Redesigning a nanobody against an ArsR family regulator

The target is an ArsR family transcriptional regulator from Halococcus, and the sequence used may represent just one domain of it. The binder is a nanobody, a single antibody domain whose binding loops are called CDR1, CDR2 and CDR3.

Target: MGSSETAKIDSLAPSAKLVVKVLEYEGPLTQKELIRQSHLSSRTVRNALNQLERIDMVEKGICIDDARQNSYQLVSDGDLVEQSDD

Starting nanobody: QVQLVESGGGSVQAGGSLRLSCAASGSSFSNLVVGWFRQAPGKEREGVAALIGFVERTYYADSVKGRFTVSLDNAKNTVYLQMNSLKPEDTALYYCAADERAGRYRLSEKYYDYWGQGTQVTVSA

The two are predicted to dock like this:
Amino acid sequence: MGSSETAKIDSLAPSAKLVVKVLEYEGPLTQKELIRQSHLSSRTVRNALNQLERIDMVEKGICIDDARQNSYQLVSDGDLVEQSDD
Amino acid sequence: QVQLVESGGGSVQAGGSLRLSCAASGSSFSNLVVGWFRQAPGKEREGVAALIGFVERTYYADSVKGRFTVSLDNAKNTVYLQMNSLKPEDTALYYCAADERAGRYRLSEKYYDYWGQGTQVTVSA
């Protein structure tokens, strides 16, 4: 039972904002690559990605080179088509 | 409470350009998602473009992609919509909207709590 509540932008952790900036310049990246490039701990990156996914700023995909890993990138212009699910 | 004031509307011939402005008070655009919407006579209001303030990431409806550009001036707390290569079909009342939450459907008006009163854009053939 997931929460569908959308958080306010001003409540984003500084680490979440950093992860967004890293993805803007270097994305798409795996979690391991994000840890390496952001210099944040594994837990901090995971928490940031969870927060960012919940507010639809980041999307998760499968890493082409290793299907056991997720690849993360910022939501693109073409992915914001209105959906009919209320 | 966020207040939004649009300006910059007017009349222009097809192929021309206009720049709309949306000034905010009550909150910084760096804490907001901003949307531009338009409503042509007899049509439903539609999303045109959006910007997530703190990263300045932008999103566009397909009908305007490549012609319209959203930008943010943090110092003036103002968002701009640069409209190039205007067509008669772009004639509409243009609204600035904002929200404090980052929603999933950024071009959907139901995710925006704050609205300006609109500025008219008229494009002649």

Residues are numbered sequentially along each chain, without an antibody numbering scheme. The site on the target consists mostly of helices and loops, with Leu74 contributed by a strand. It combines nonpolar residues such as Ile9, Val20, Ile55, Met57 and Leu80 with charged ones such as Lys17, Asp56 and Glu82.

All structures and binding changes described here are computed predictions, and none has been observed experimentally. Each step alters the working design, meaning the best one so far, and is judged against it.

Step 1. With glycine in place of Asn31 in CDR1 and isoleucine in place of Val55 in CDR2, predicted affinity falls. In the working design, Asn31 rests against target Asp10, and Val55 against target Val20 and Met57. Glycine gives up a side chain, while isoleucine adds a carbon to a nonpolar contact. The variant has no reliable modelled pose, so its contacts cannot explain the loss, and it is set aside.

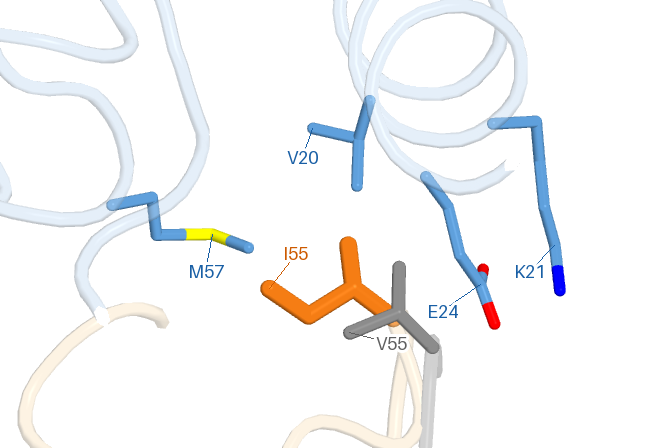
Isoleucine in place of Val55, overlaid on the earlier pose near target Val20 and Met57, with the old side chain gray, the new one orange and target residues blue. Only one of the repeated predictions is pictured each time, with dashes for its possible hydrogen bonds; only those that persist from model to model count as bonds in the text.

Step 2. Valine in place of Ile52 in CDR2, with threonine in place of both Ala102 and Ser108 in CDR3, is predicted to destabilize the complex. Ile52 lies against target Met57, Ala102 fits beside target Ile9 and Ile55, and Ser108 only grazes target Glu82. The variant's position is uncertain, but shortening one nonpolar side chain and bringing a branched, polar one up to the target's isoleucines could both weaken the fit.

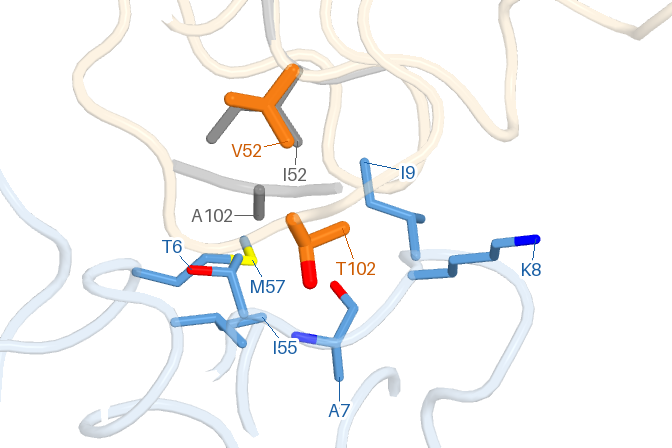
Threonine in place of Ala102 and valine in place of Ile52, overlaid on the earlier pose near target Ile9, Ile55 and Met57.

Step 3. Proline in place of both Tyr105 and Arg106 in CDR3 lowers predicted affinity. Tyr105 contacts target Glu82, and Arg106 hydrogen-bonds to the backbone of target Ile55 and Asp56. Proline cannot donate a hydrogen bond, and consecutive prolines sharply restrict a loop's shape. Either effect may explain why the variant finds no convincing placement.

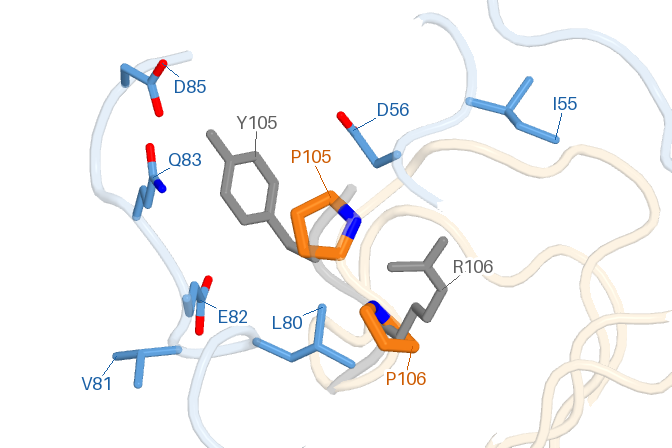
Proline in place of Tyr105 and Arg106, overlaid on the earlier pose near target Ile55, Asp56 and Glu82.

Step 4. When CDR3 carries arginine in place of both Glu100 and Tyr105, the complex is predicted to be less stable. Glu100 touches target Lys8 and makes a backbone-to-backbone hydrogen bond with target Ile9. Arginine could keep that bond, and at position 105 it might seem a natural partner for target Glu82. No dependable pose emerges, however, so opposite charges alone are a poor guide here.

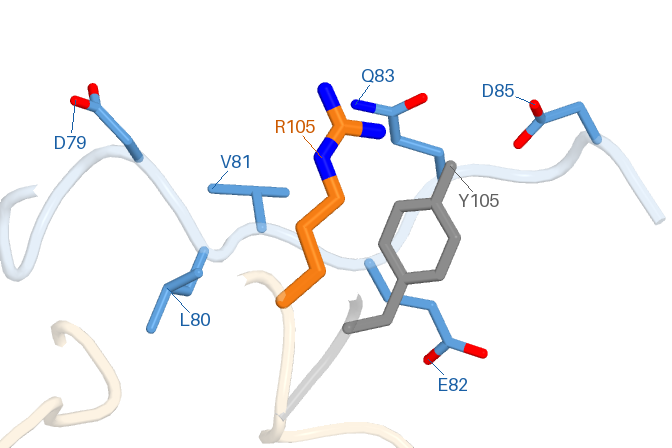
Arginine in place of Tyr105, overlaid on the earlier pose near target Asp79, Glu82 and Asp85.

Step 5. Tyrosine in place of Ala102, together with proline in place of Tyr105 and Arg106, all in CDR3, is predicted to destabilize the complex. The model cannot place this variant with confidence. A large ring may crowd target Ile9 and Ile55 where alanine fits, but the prolines bring a predicted loss without it in step 3, so the tyrosine's own effect is unknown.

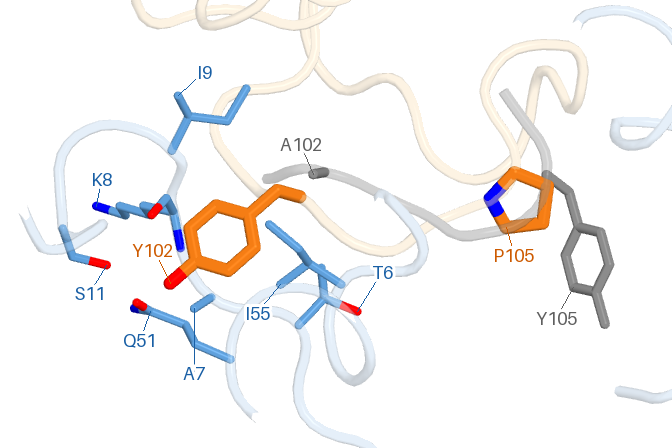
Tyrosine in place of Ala102 and proline in place of Tyr105, overlaid on the earlier pose with target Ala7, Ile9 and Ile55.

Step 6. The replacements are aspartate in place of Ser30 in CDR1, and tyrosine in place of Arg104 and aspartate in place of Ser108 in CDR3. Predicted affinity falls. The serines only brush target Ile9 and Glu82, respectively, whereas Arg104 forms a salt bridge with target Asp56. Tyrosine cannot supply that charge, and Asp108 might repel the target's glutamate, although no trustworthy pose is available to check either idea.

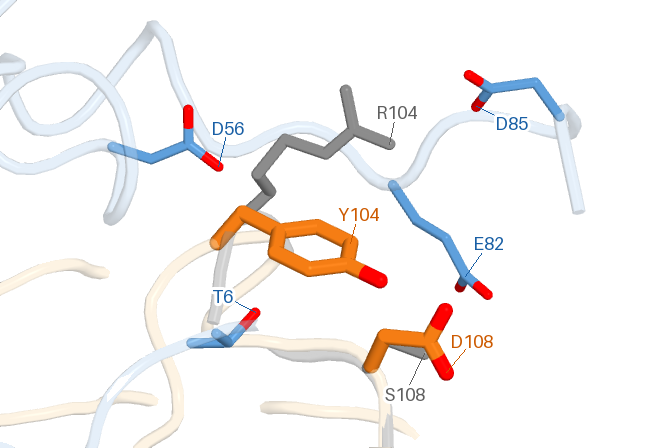
Tyrosine in place of Arg104 and aspartate in place of Ser108, overlaid on the earlier pose near target Asp56 and Glu82.

Step 7. In CDR3, valine in place of Gly103, arginine in place of Tyr105 and proline in place of Arg106 together reduce predicted affinity. Gly103 makes only glancing contact with target Thr6, Ile55 and Asp56, but glycine permits backbone turns that valine resists. The binding geometry is unresolved, and a stiffer loop lacking the hydrogen bonds of Arg106 is one plausible cause.

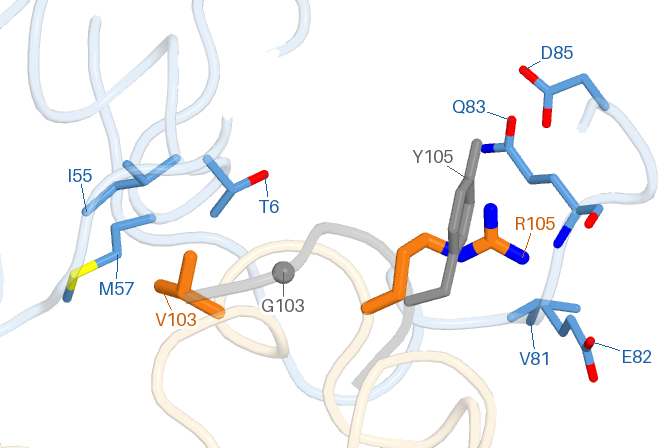
Arginine in place of Tyr105 and valine in place of Gly103, overlaid on the earlier pose near target Thr6, Ile55 and Glu82.

Step 8. Isoleucine in place of Val55 and tyrosine in place of Arg57, both in CDR2, are predicted to destabilize the complex. Arg57 lies along target Leu74 and hydrogen-bonds to the backbone of target Val75. Both new side chains seem chemically suited to the nonpolar surface around target Val20, Met57 and Leu74. Yet the variant settles into no credible pose, and the contacts leave this result unexplained.

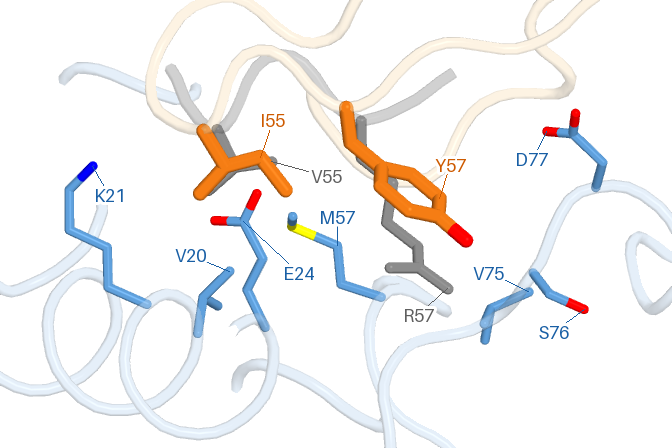
Tyrosine in place of Arg57 and isoleucine in place of Val55, with target Val20, Glu24, Met57 and Val75.

Step 9. With glycine in place of Arg57 in CDR2, and leucine in place of both Ala102 and Arg104 in CDR3, predicted affinity drops. Glycine leaves no side chain to cover target Leu74, Leu102 needs more room beside target Ile9 and Ile55, and Leu104 cannot form a salt bridge with target Asp56. Any of these could contribute, and the uncertain structure does not distinguish them.

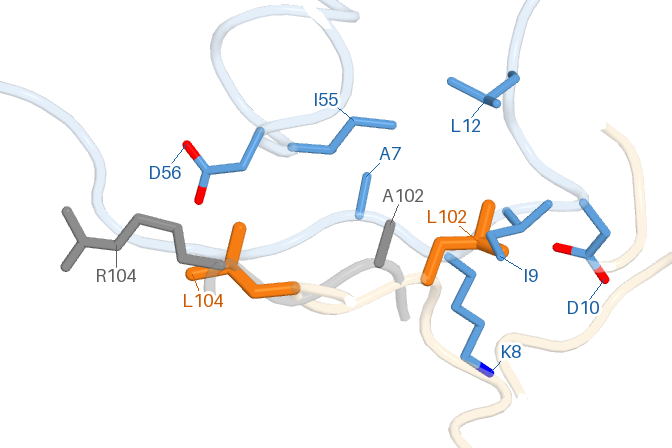
Leucine in place of Ala102 and Arg104, overlaid on the earlier pose near target Ile9, Ile55 and Asp56.

Step 10. Glycine in place of Asn31 in CDR1, paired with arginine in place of Tyr105 in CDR3, is predicted to destabilize the complex. The original residues touch target Asp10 and Glu82, respectively, and the new contacts cannot be assigned reliably. As in steps 4 and 7, the loss accompanies Arg105, which suggests that the aromatic ring offers something a positive charge does not.

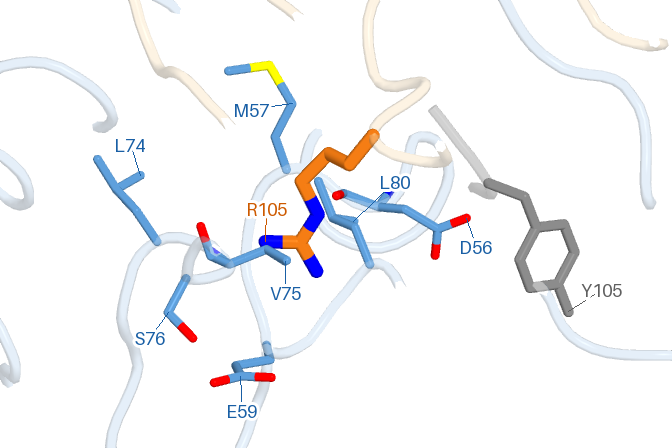
Arginine in place of Tyr105, overlaid on the earlier pose with target Asp56, Glu59 and Leu80.

Step 11. CDR3 receives lysine in place of Arg101, alanine in place of Gly103 and glycine in place of Ser108, and predicted affinity falls. Arg101 stretches across target Thr6, Ala7 and Lys8. Lysine keeps its charge but lacks its broad, flat guanidinium group, while the other replacements shift where the loop can flex. The pose is too doubtful to show which matters, and the starting sequence remains the working design.

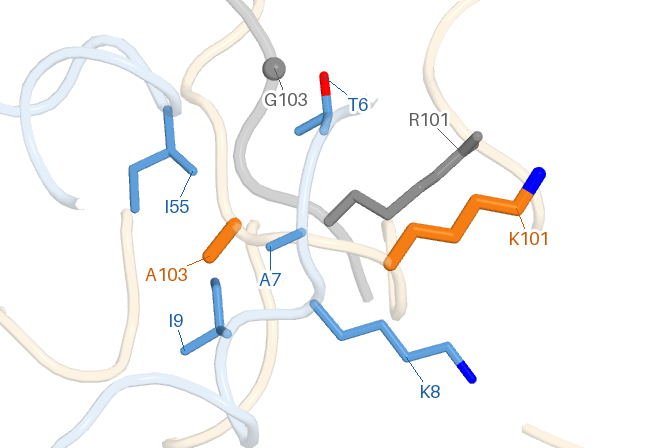
Lysine in place of Arg101 and alanine in place of Gly103, overlaid on the earlier pose near target Thr6, Ala7 and Lys8.

Step 12. Glycine in place of Asn31 in CDR1, tyrosine in place of Arg57 in CDR2 and arginine in place of Glu100 in CDR3 are predicted to stabilize the complex. Tyr57 gives up the hydrogen bond to target Val75 but keeps the contact with Leu74 and spreads onto target Val20, Glu24 and Met57. A broad ring plausibly covers this largely nonpolar patch better than arginine does.

Gly31 only skims target Ile9 and Asp10. Arg100 loses the contact with target Lys8 but retains the backbone bond to Ile9, and target Lys17 now meets the binder's Val55 instead of Phe54. Each replacement has already appeared in a less favorable variant, so the gain belongs to the combination. All three are carried into the new working design.

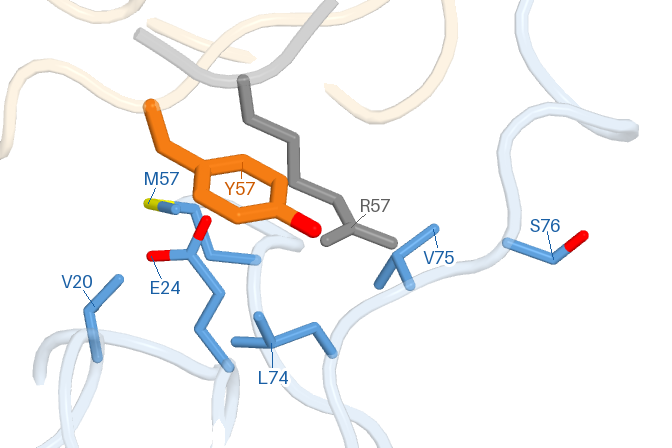
Tyrosine in place of Arg57, with target Val20, Glu24, Met57 and Leu74.

Step 13. With lysine in place of Tyr57 and threonine in place of Tyr59 in CDR2, plus methionine in place of Tyr111 in CDR3, predicted affinity falls sharply. Tyr57 covers the patch just described, Tyr59 leans on target Leu80, and Tyr111 hydrogen-bonds to target Glu82. The variant cannot be positioned reliably. Neither flexible lysine nor short threonine offers a ring's flat surface, so lost CDR2 packing is a reasonable suspect.

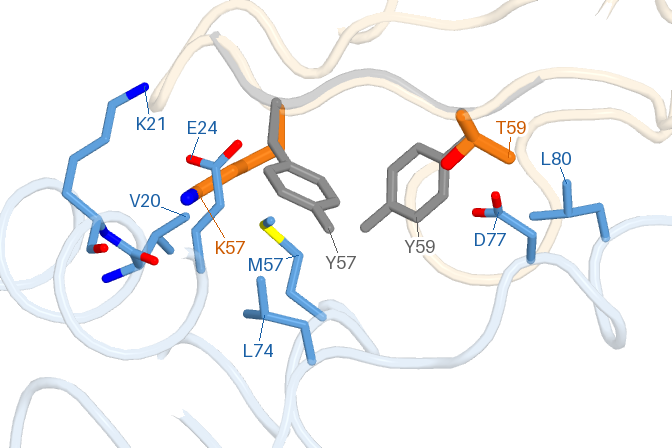
Lysine in place of Tyr57 and threonine in place of Tyr59, overlaid on the earlier pose near target Val20, Met57, Leu74 and Leu80.

Step 14. Leucine in place of Ile52 and phenylalanine in place of Tyr59 in CDR2, with isoleucine in place of Arg106 in CDR3, are predicted to destabilize the complex greatly. The CDR2 replacements are conservative: one moves a branch beside target Ile9 and Met57, and the other removes a hydroxyl near target Leu80. Arg106, however, hydrogen-bonds to the backbone of target Ile55 and Asp56, and also lies against Leu80, pairing with it backbone to backbone. Isoleucine's side chain cannot hydrogen-bond, making it the likeliest cause, though no firm pose confirms this.

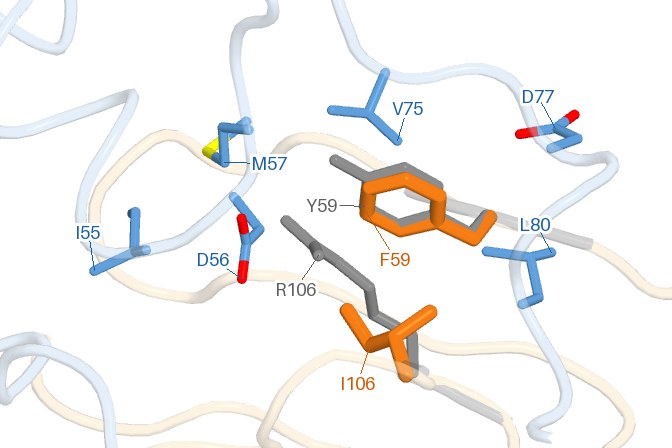
Isoleucine in place of Arg106 and phenylalanine in place of Tyr59, overlaid on the earlier pose near target Ile55, Asp56 and Leu80.

Step 15. With isoleucine in place of Val55 in CDR2 and glutamate in place of Tyr111 in CDR3, predicted affinity rises sharply. The binder's Ile55 keeps the contacts with target Val20 and Met57 and trades target Lys17 for Leu12. Its neighbors adjust: Phe54 leaves target Leu12 and Ala13 and returns to Lys17, Ile52 releases target Met57, and Tyr57 now touches and hydrogen-bonds to target Asp77. Glu111 loses the bond to target Glu82 and has no lasting partner on the target.

Isoleucine may fill the nonpolar patch more completely, but it accompanies predicted losses in steps 1 and 8. Any benefit therefore seems to depend on the surrounding sequence, and an indirect contribution from Glu111 cannot be excluded. Both replacements join the working design.

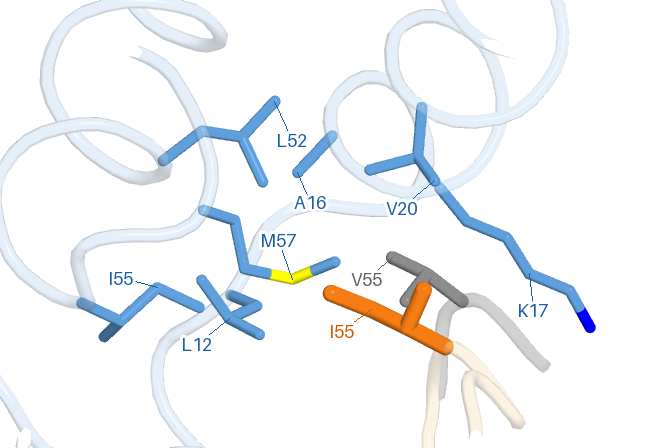
Isoleucine in place of Val55, with target Leu12, Lys17, Val20 and Met57.

Step 16. Phenylalanine in place of Gly31 in CDR1 and leucine in place of Phe54 in CDR2 bring a large fall in predicted affinity. Phe31 presses against target Asp10, while Leu54 contacts target Leu12 instead of Pro14 and Lys17, whose flat ring and long carbon chain suit an aromatic partner. Elsewhere, Ile52 regains target Met57, Tyr105 reaches target Leu80, and Arg106 hydrogen-bonds to the backbone of target Asp56. However, Tyr57 parts from target Asp77, and Arg104 loses its salt bridge to target Asp56. The new contacts apparently do not compensate, and the variant is set aside.

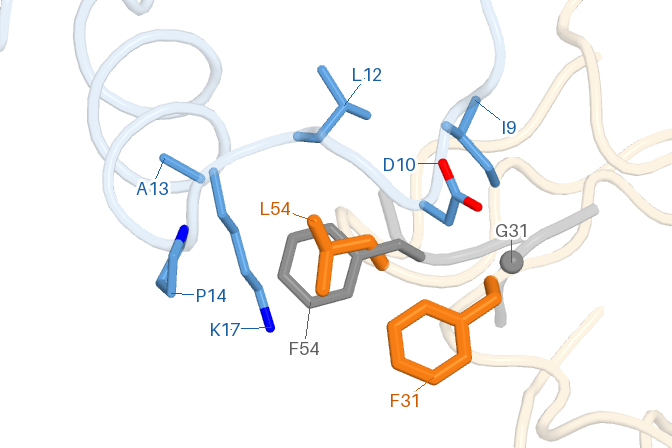
Leucine in place of Phe54 and phenylalanine in place of Gly31, with target Asp10, Leu12, Pro14 and Lys17.

Step 17. Isoleucine in place of Leu32 in CDR1 and lysine in place of Arg101 in CDR3 are predicted to destabilize the complex substantially. Position 32 only grazes target Ile9 with either side chain. Arg101 spans target Ser4, Ala7 and Lys8, whereas lysine keeps just a slight contact with Ala7. Ala102 also loses its backbone hydrogen bond to target Ala7, and Tyr57 loses target Asp77, despite gains for Phe54 at target Leu12 and Ala13 and for Tyr105 at target Asp79. Together with step 11, this suggests that arginine's shape matters beyond its charge.

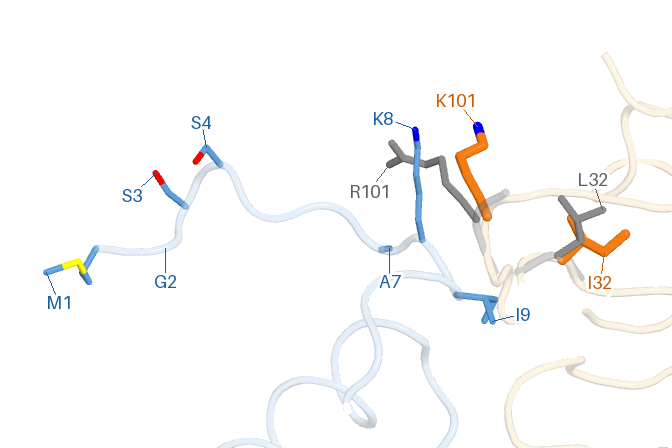
Lysine in place of Arg101 and isoleucine in place of Leu32, with target Ser4, Ala7, Lys8 and Ile9.

Step 18. With proline in place of Leu32 in CDR1, and serine in place of Arg101 and histidine in place of Tyr105 in CDR3, predicted affinity drops steeply. No well-defined pose results. Serine is probably too short to span the target's N-terminal segment, histidine offers target Glu82 a smaller ring, and proline may distort CDR1. The working design is unchanged.

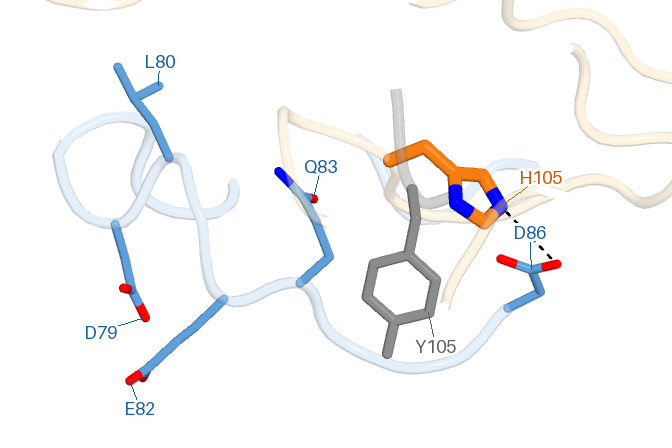
Histidine in place of Tyr105, with target Asp79, Leu80 and Glu82.

The best design overall comes from step 15 and carries Gly31, Ile55, Tyr57, Arg100 and Glu111. Its interface is modelled with confidence, and its predicted affinity is far above that of the starting nanobody.

Final nanobody: QVQLVESGGGSVQAGGSLRLSCAASGSSFSGLVVGWFRQAPGKEREGVAALIGFIEYTYYADSVKGRFTVSLDNAKNTVYLQMNSLKPEDTALYYCAADRRAGRYRLSEKEYDYWGQGTQVTVSA

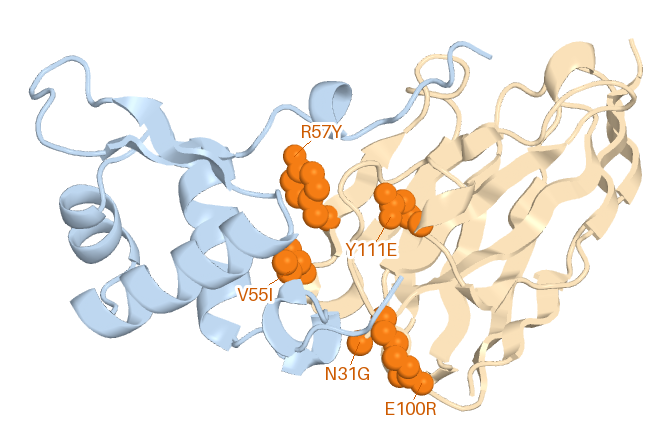
The whole final complex, with the target pale blue, the binder pale orange and side chains that differ from the start as orange spheres.

The predictions favor a binder that holds this target mainly through CDR2 and CDR3, although no replacement is tested alone and the preferences at individual positions are inferences. In CDR2, they favor aromatic and nonpolar side chains: Phe54 against target Pro14 and Lys17, Ile55 against target Leu12, Val20 and Met57, and Tyr59 against target Asp77, Leu80 and Val81. Tyr57 combines a ring for target Val20, Met57 and Leu74 with a hydrogen bond to Asp77. The binder's Glu56, never varied, adds a salt bridge to target Lys17.

In CDR3, the predictions favor arginine at 101 along the target's N-terminal segment, at 104 opposite target Asp56, and at 106 to engage the backbone of target Ile55 and Leu80. Positions 100 and 102 bond through their backbones to target Ile9 and Ala7, with small residues preferred at 102 and 103 and tyrosine at 105 beside target Glu82. CDR1 contributes less, with Val33 touching target Ile9 and glycine sufficing at 31. The predictions disfavor proline at 105 and 106, bulk at 102, loss of the CDR2 rings, and removal of the arginines at 101, 104 and 106, even when lysine preserves the charge at 101. They also favor judging replacements in combination, since the same one can accompany a predicted loss in one sequence and a gain in another.